# Fitting an antibody to a bacterial RNA polymerase alpha domain

How does an antibody hold a surface that mixes acidic side chains, oily helical patches and exposed backbone? Charges need partners, hydrophobic groups need cover, and backbone hydrogen bonds demand precise geometry. That is the problem posed by this site on a bacterial protein containing an RNA polymerase alpha subunit C-terminal domain.

Target sequence: MNSAKEHILSGSSFKTVISPGIRKALVEFWGSEKIVEQPEILADLGPDSISRINRIGRKSLQQIALALDSFGYIDSSHLWLLKRNNGKN

Starting antibody variable domains: VH: EVQLVESGGGLVQPGGSLRLSCAASGFTYSVPKTHWVRKAPGKGLEWVARITHHRGKTRYADSVKGRFTISADTSKNTAYLQMNSLRAEDTAVYYCSRDDVFNGPALLYWGQGTLVTVSS VL: DIQMTQSPSSLSASVGDRVTITCRASQDIYDALAWYQEKPGKAPKLLIYSADNLESGVPSRFSGSRSGTDFTLTISSLQPEDFATYYCQQDFTSVYTFGQGTKVEIK

Here is the predicted structure of the unmutated complex.
């Protein structure tokens, strides 16, 4: 039944792929689990806003971008991360 | 043990159609993107198409736009490449490939390929 | 529409030689470049990702480097099993492109 398994519960979603530490930081910032259940929120906030979240460093931001890319919420993790360049790095 | 297995290759006349399949097994996390890459005789690798499994977003090389359609069935852990209006220059070994969510968008996993021959 | 220009198209070298293959992107792609090895009758194999990261299980004689839009794959001491064709590939955009390939022939 569940090897290739239940596509809804395949164990692969944005929420399940990001590390527990990243998930905790995002939920603390947002005030609810919706930020990881509806990752469109993160895609729309953009990398500048997300980079300012407590306990979200450069590595965590890259992992968020890659997950957003992999699940189709953004077109390219590389291009999305460049939106941090608002005149400085 | 991670495995990608292509099938559906064969001989087809110009203007014909063929559907390739890419069956995946052994992944502990669903890898949400599948790519098709081809190698024509005497030529290099050419990226063809990609799909994100969860949102169904597709991208195509200009050489195949309008003729090829990539799709996926996540319940079967299988991706497909529908090839229509085939031309002699589409003759190639077709590989499916998947990236790794954790290590970036590079093409880490590859099948052994399936041969498509477009000939009169 | 990012073009990847690879050179040389082929080379011959002896076992033990240092081999260098270059790849140039038509625009800035930052570190979004991968290198692949292809042997006859086998699927391509990822060697290097993100310009200079060695994939797990790939021998340490392989390395990658970047200078601007110029990328280099180096084999520090060529082995008989390194006879193959090598490709660079950009993954900066969602439309991937490969270089033309470099065939490495042993002596």

Numbering runs sequentially along each chain, and antibody residues are marked heavy or light. Each design is compared with the best so far, called the parent sequence. All structures and outcomes here come from comparing computed models, and none is measured.

## What does light alanine 32 to leucine do?

It is predicted to destabilize the complex severely. Light Ala32, in CDR-L1, packs against the target's His78, while the leucine design cannot be placed reliably. A plausible reading is that this spot has room for a methyl group but not a longer, branched side chain.

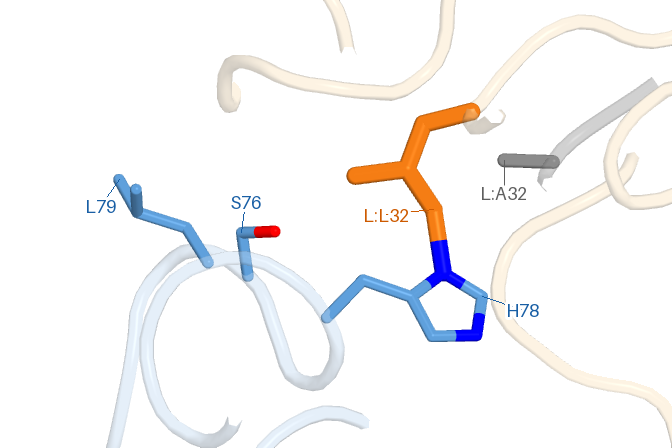
Light alanine 32 to leucine near target Ser76, His78 and Leu79, with the old side chain gray, the new one orange and the target's residues blue. Each close-up shows one of several predicted models, with close polar atoms joined by dashes; the text counts only contacts that most of the models share.

## How does light serine 94 to arginine fare?

This design comes out far behind in the prediction. Light Ser94, in CDR-L3, sits against the target's Asp75 and hydrogen-bonds to it. Arginine offers a complementary charge, yet the model finds no convincing arrangement. Heavy Arg50 and Arg59 already pair with that aspartate, so a small hydroxyl probably fits where another long cation cannot.

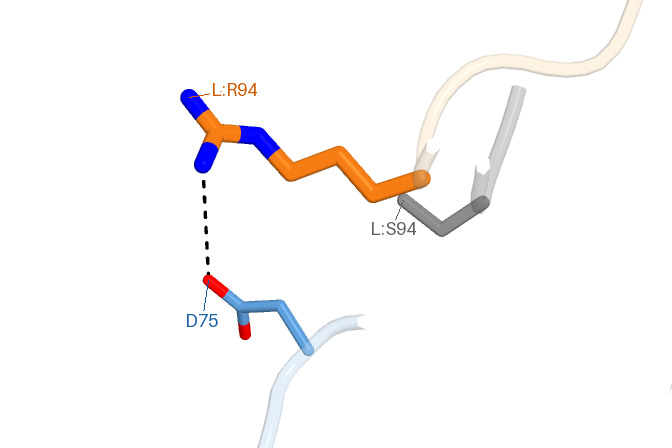
Light serine 94 to arginine beside target Asp75.

## What happens with heavy threonine 52 to leucine?

Predicted binding is reduced. Heavy Thr52, in CDR-H2, rests on the target's Gly72. Glycine allows a close approach to the backbone, which leucine may be too bulky to preserve, though the new design's placement is too uncertain to confirm this.

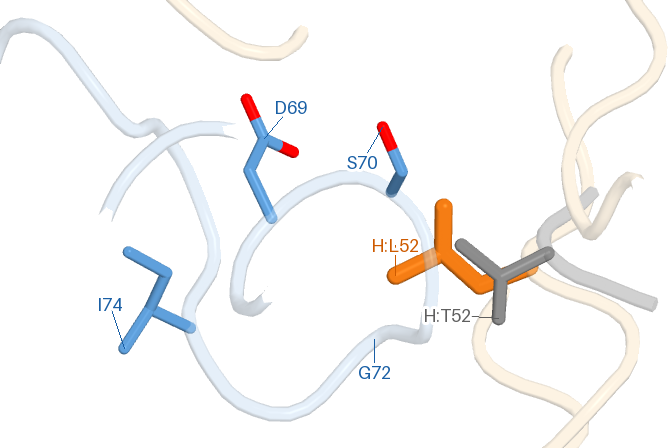
Heavy threonine 52 to leucine, laid onto the earlier design's pose, with target Asp69, Ser70, Gly72 and Ile74.

## What follows from heavy phenylalanine 102 to arginine?

The antibody is predicted to bind more weakly. Heavy Phe102, in CDR-H3, only grazes the target's Leu66, and arginine finds no lasting partner. Heavy His54 gains a hydrogen bond to target Tyr73, which evidently does not compensate. An aromatic ring probably suits this hydrophobic neighborhood better than a charge.

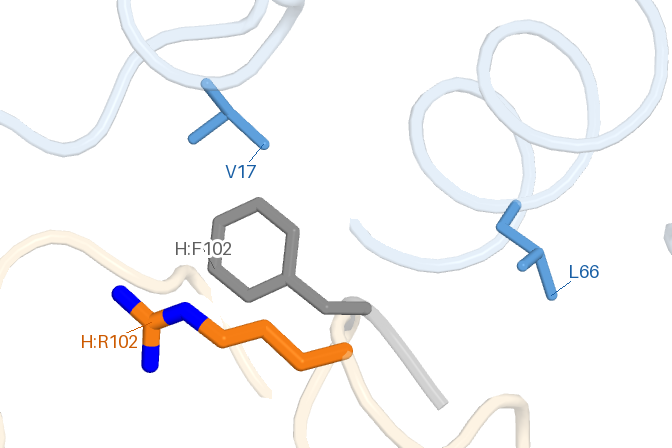
Heavy phenylalanine 102 to arginine near target Val17 and Leu66.

## Does heavy lysine 57 to methionine matter?

Predicted binding is essentially unchanged, and the parent sequence stays. Heavy Lys57, in CDR-H2, hydrogen-bonds to the backbone of target Gly72, which methionine merely brushes. The bond seems dispensable, perhaps because water satisfies an exposed lysine about as well.

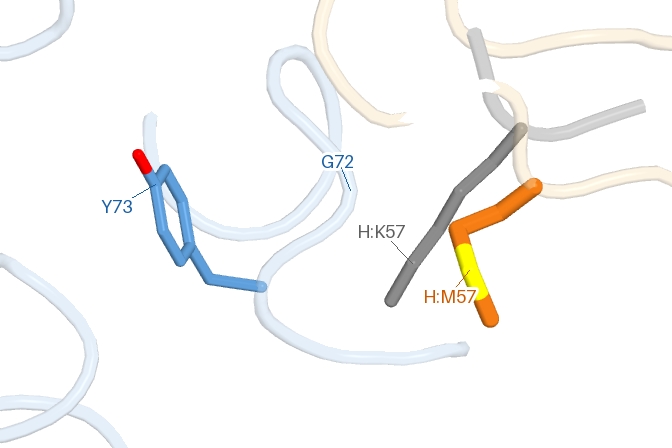
Heavy lysine 57 to methionine near target Gly72 and Tyr73.

## What does light threonine 93 to valine change?

This substitution is predicted to destabilize the complex. Light Thr93, in CDR-L3, makes only glancing contact with the target's Ser76 and Leu79, and the valine design has no dependable placement. The side chains are nearly the same shape, so the hydroxyl may matter, but the contacts do not show how.

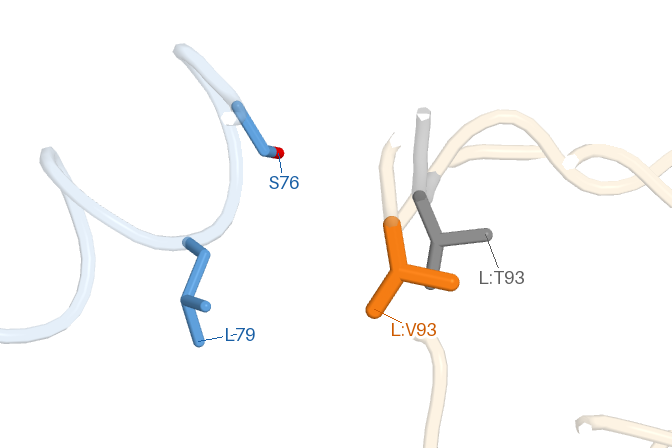
Light threonine 93 to valine near target Ser76 and Leu79.

## What about heavy arginine 55 to leucine with heavy aspartate 100 to glutamate?

The pair comes out about level in the prediction and is not kept. In CDR-H2, heavy Leu55 still packs on target Gly72 and Tyr73, but gives up arginine's salt bridge to Glu40, its contact with Phe71 and its bond to the Gly72 backbone.

In CDR-H3, heavy Asp100 skims target Leu66, whereas the longer glutamate reaches target Lys5. Heavy His54 also gains a hydrogen bond to target Tyr73. Gains may offset losses, or neither substitution may matter much.

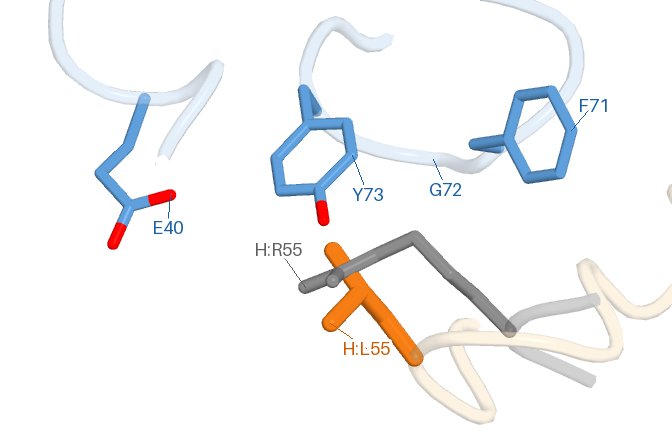
Heavy arginine 55 to leucine with target Glu40, Phe71, Gly72 and Tyr73.

## Where does heavy proline 105 to lysine lead?

Predicted binding is improved, and this design becomes the parent sequence. Heavy Pro105, in CDR-H3, lies at the fringe of the target's Leu66 and His78. Lysine makes no persistent contact, but the antibody shifts on the target. Direct contacts do not explain the gain, although removing proline's backbone constraint may let the loop settle differently.

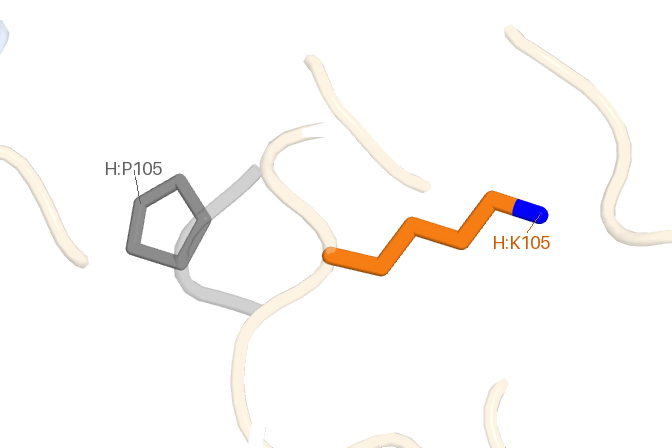
Heavy proline 105 to lysine, with the old binder laid onto the new pose and no target residue close enough to draw.

## How do heavy histidine 54 to glutamate and heavy valine 101 to isoleucine fare together?

They are predicted to stabilize the complex, and both are carried forward. In CDR-H2, heavy Glu54 keeps histidine's contact with target Phe71, packs on Ser12, and hydrogen-bonds to the backbone of Ser12 and Ser13. A carboxylate is well suited to accepting bonds from exposed backbone amides.

In CDR-H3, heavy Val101 touches target Ser70 in the parent sequence, while the slightly longer isoleucine also reaches Val17. Either substitution, or both, could supply the gain.

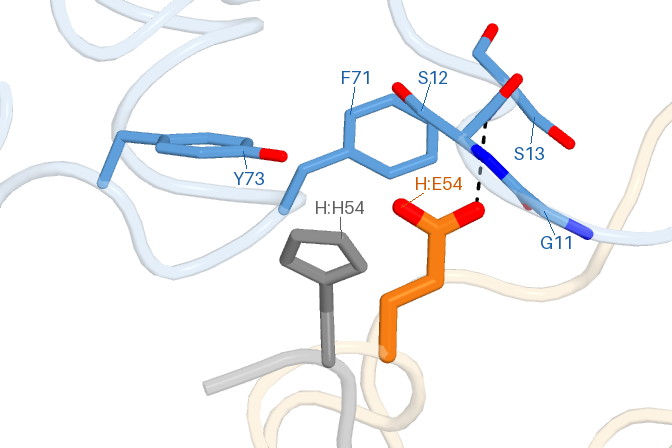
Heavy histidine 54 to glutamate with target Gly11, Ser12, Ser13, Phe71 and Tyr73.

## What comes of light tyrosine 30 to glycine with light phenylalanine 92 to histidine?

This design is predicted to bind much more weakly. Light Tyr30, in CDR-L1, and light Phe92, in CDR-L3, both cover the target's Leu82, and neither replacement does. Light His92 retains the backbone hydrogen bond to target Ser76 and the packing on His78 and Leu79. Uncovering the leucine is a likely cost, though the blame cannot be divided between the substitutions.

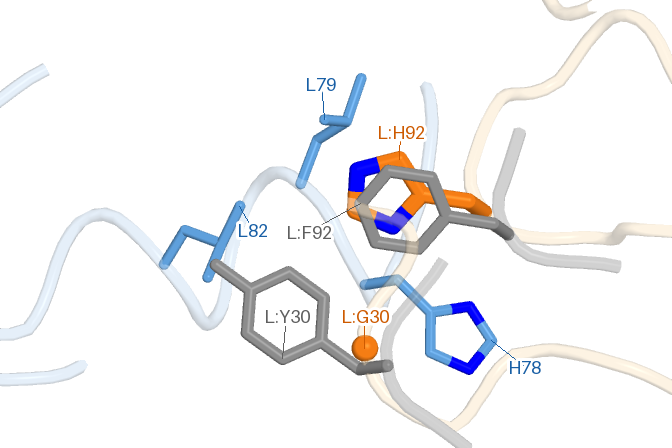
Light phenylalanine 92 to histidine and light tyrosine 30 to glycine, with target His78, Leu79 and Leu82.

## What is the effect of heavy proline 32 to asparagine?

It comes out ahead in the prediction and joins the parent sequence. Heavy Pro32, in CDR-H1, packs on target Ser70 and Phe71, whereas asparagine forms a backbone-to-backbone hydrogen bond with Ser70. Proline lacks an amide hydrogen, so the benefit may come from the main chain.

The antibody also shifts, bringing heavy Val31 onto target Phe71, heavy Ile101 onto target Asp69 and heavy Phe102 onto target Ala67. Meanwhile, heavy Lys33 leaves target Ser70, and heavy Arg55 loses its bond to the target's Gly72 backbone.

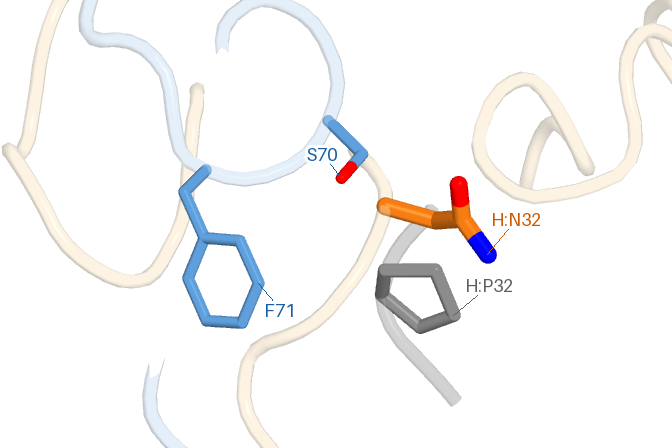
Heavy proline 32 to asparagine beside target Ser70 and Phe71.

## How does heavy isoleucine 101 to tyrosine turn out?

Predicted binding is sharply reduced. Heavy Ile101 packs on the target's Asp69, while tyrosine only brushes Leu66 and Ser70. Hydrogen bonds appear from heavy Arg55 to target Gly72 and from the heavy Phe102 backbone to target Ser70, without rescuing the design. The ring probably fits poorly where a compact, branched side chain sits well.

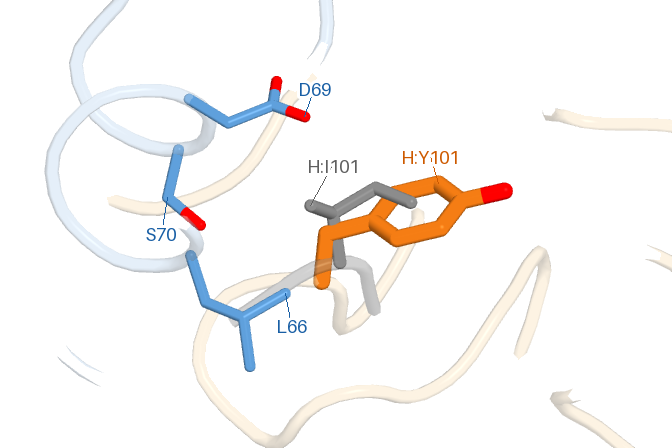
Heavy isoleucine 101 to tyrosine near target Leu66, Asp69 and Ser70.

## What does light phenylalanine 92 to aspartate do?

The substitution is predicted to destabilize the complex strongly. The backbone bond to target Ser76 survives, but packing on His78, Leu79 and Leu82 disappears. Heavy Arg55 regains its bond to target Gly72, and heavy Lys57 pairs with target Asp75 as light Ser94 loses its hydrogen bond there. As the histidine design also suggests, this helical patch seems to need a sizable hydrophobic cover.

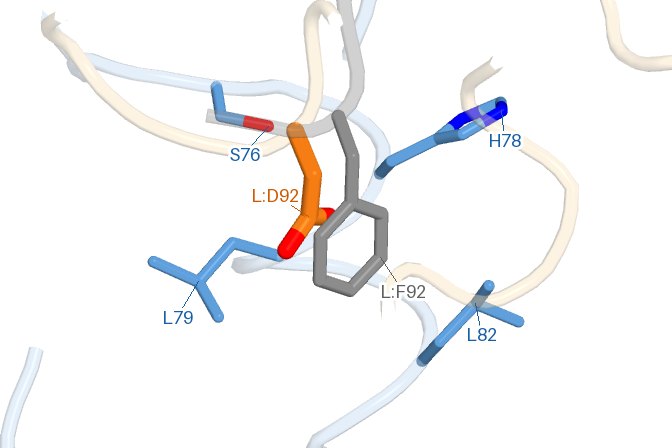
Light phenylalanine 92 to aspartate with target Ser76, His78, Leu79 and Leu82.

## What happens with heavy valine 31 to isoleucine and light serine 94 to asparagine?

Together they fall far behind in the prediction. In CDR-H1, heavy Ile31 loses valine's contact with target Phe71, while light Asn94 scarcely reaches target Asp75 and lacks serine's hydrogen bond.

The antibody shifts, breaking the bond from heavy Asn32 to target Ser70 and lifting heavy Phe102 off target Ala67. Heavy Ile101 slides from target Asp69 to Ser70, and heavy Arg55 and Lys57 engage target Gly72. Both substitutions add bulk, and either could be responsible.

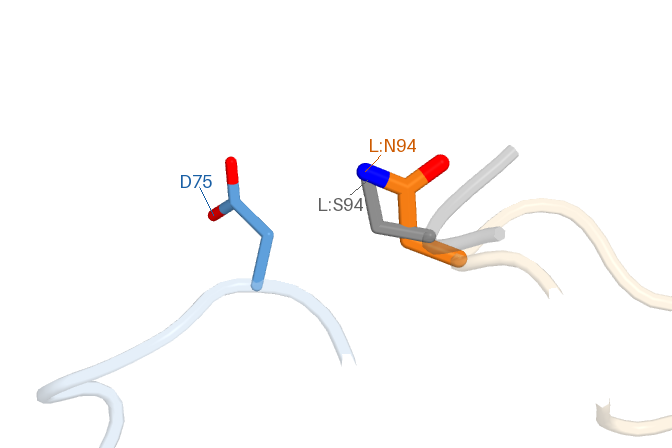
Light serine 94 to asparagine beside target Asp75.

## How does heavy isoleucine 101 to tryptophan compare?

The antibody is predicted to bind far more weakly. Tryptophan packs on target Leu66 and Ser70 instead of Asp69. Heavy Arg55 recovers its bond to target Gly72, but heavy Asn32 loses its bond to target Ser70, and heavy Phe102 leaves target Ala67 and Ser70. Like tyrosine, it seems too large to fit without disturbing its neighbors.

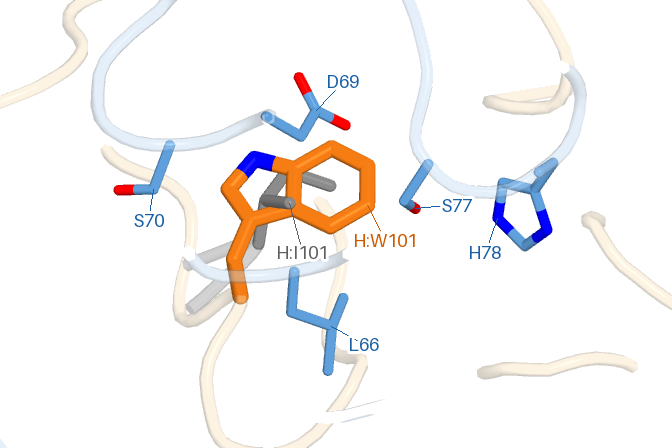
Heavy isoleucine 101 to tryptophan with target Leu66, Asp69, Ser70, Ser77 and His78.

## What follows from heavy asparagine 103 to glutamate?

Predicted binding is greatly reduced. Heavy Asn103, in CDR-H3, lightly touches the target's Met1 and Asn2, and glutamate holds no stable contact. Heavy Asn32 and Phe102 also lose their hold on target Ser70. Such faint direct contacts hardly explain the loss, so asparagine may help shape the loop.

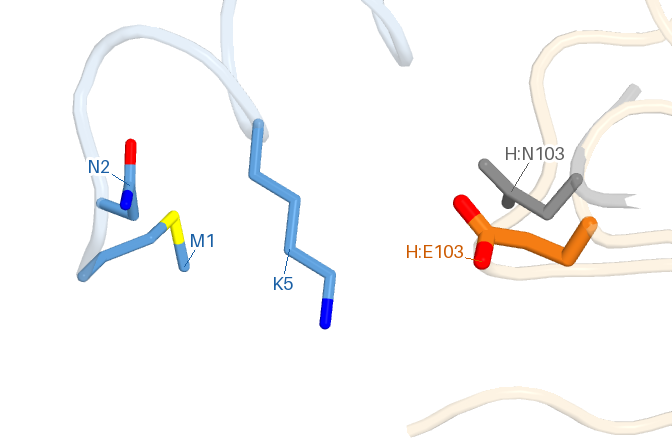
Heavy asparagine 103 to glutamate near target Met1, Asn2 and Lys5.

## What does heavy glutamate 54 to isoleucine change?

This design comes out far behind in the prediction. Both side chains pack on the target's Phe71, and glutamate's earlier backbone bonds are no longer evident in the parent sequence, so the contacts leave the result unexplained. Histidine and glutamate are both polar and unbranched at the beta carbon, and either property might matter.

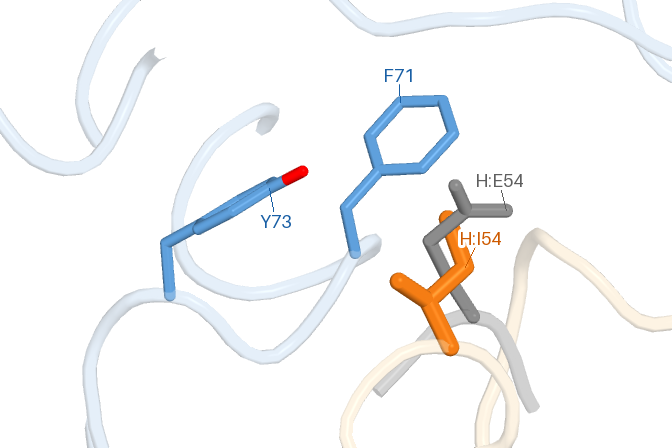
Heavy glutamate 54 to isoleucine near target Phe71 and Tyr73.

## What does this target want from a binder?

The best design carries four heavy-chain substitutions: proline 32 to asparagine, histidine 54 to glutamate, valine 101 to isoleucine and proline 105 to lysine. It is predicted to bind much more tightly than the starting antibody, with a confidently modelled interface.

Final sequences: VH: EVQLVESGGGLVQPGGSLRLSCAASGFTYSVNKTHWVRKAPGKGLEWVARITHERGKTRYADSVKGRFTISADTSKNTAYLQMNSLRAEDTAVYYCSRDDIFNGKALLYWGQGTLVTVSS VL: DIQMTQSPSSLSASVGDRVTITCRASQDIYDALAWYQEKPGKAPKLLIYSADNLESGVPSRFSGSRSGTDFTLTISSLQPEDFATYYCQQDFTSVYTFGQGTKVEIK

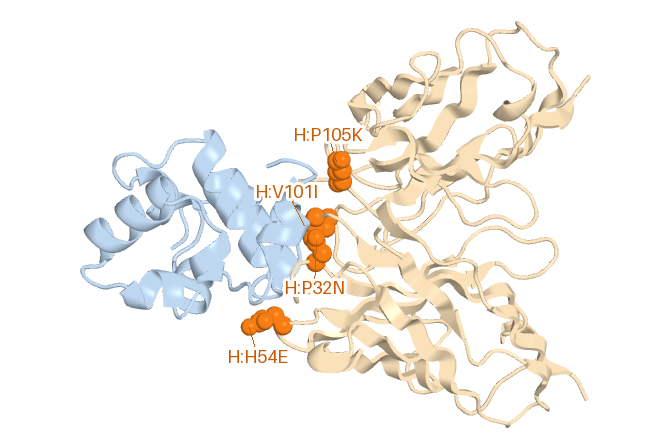
The whole final complex, with the target pale blue, the binder pale orange and side chains that differ from the start shown as orange spheres.

On the light chain, the predictions favor aromatic cover from Phe92, alongside Tyr30, over the target's His78, Leu79 and Leu82 patch. They also favor keeping light Ala32 and Ser94 small and retaining the hydroxyl of light Thr93. Salt bridges persist from heavy Arg50 and Arg59 to target Asp75 and from heavy Lys33 to target Asp69, although no design tests them. Heavy Lys57 appears more forgiving, as may heavy Arg55.

Around the target's Asp69 to Gly72 stretch, the models prefer a backbone hydrogen bond from heavy Asn32, a compact heavy Thr52, a polar heavy Glu54, a modest aliphatic heavy Ile101 and an aromatic heavy Phe102. Just beyond, they favor lysine over proline at heavy 105. They disfavor large rings at heavy 101, arginine at heavy 102, glutamate at heavy 103, extra bulk at close contacts, and stripping the cover from the target's leucines.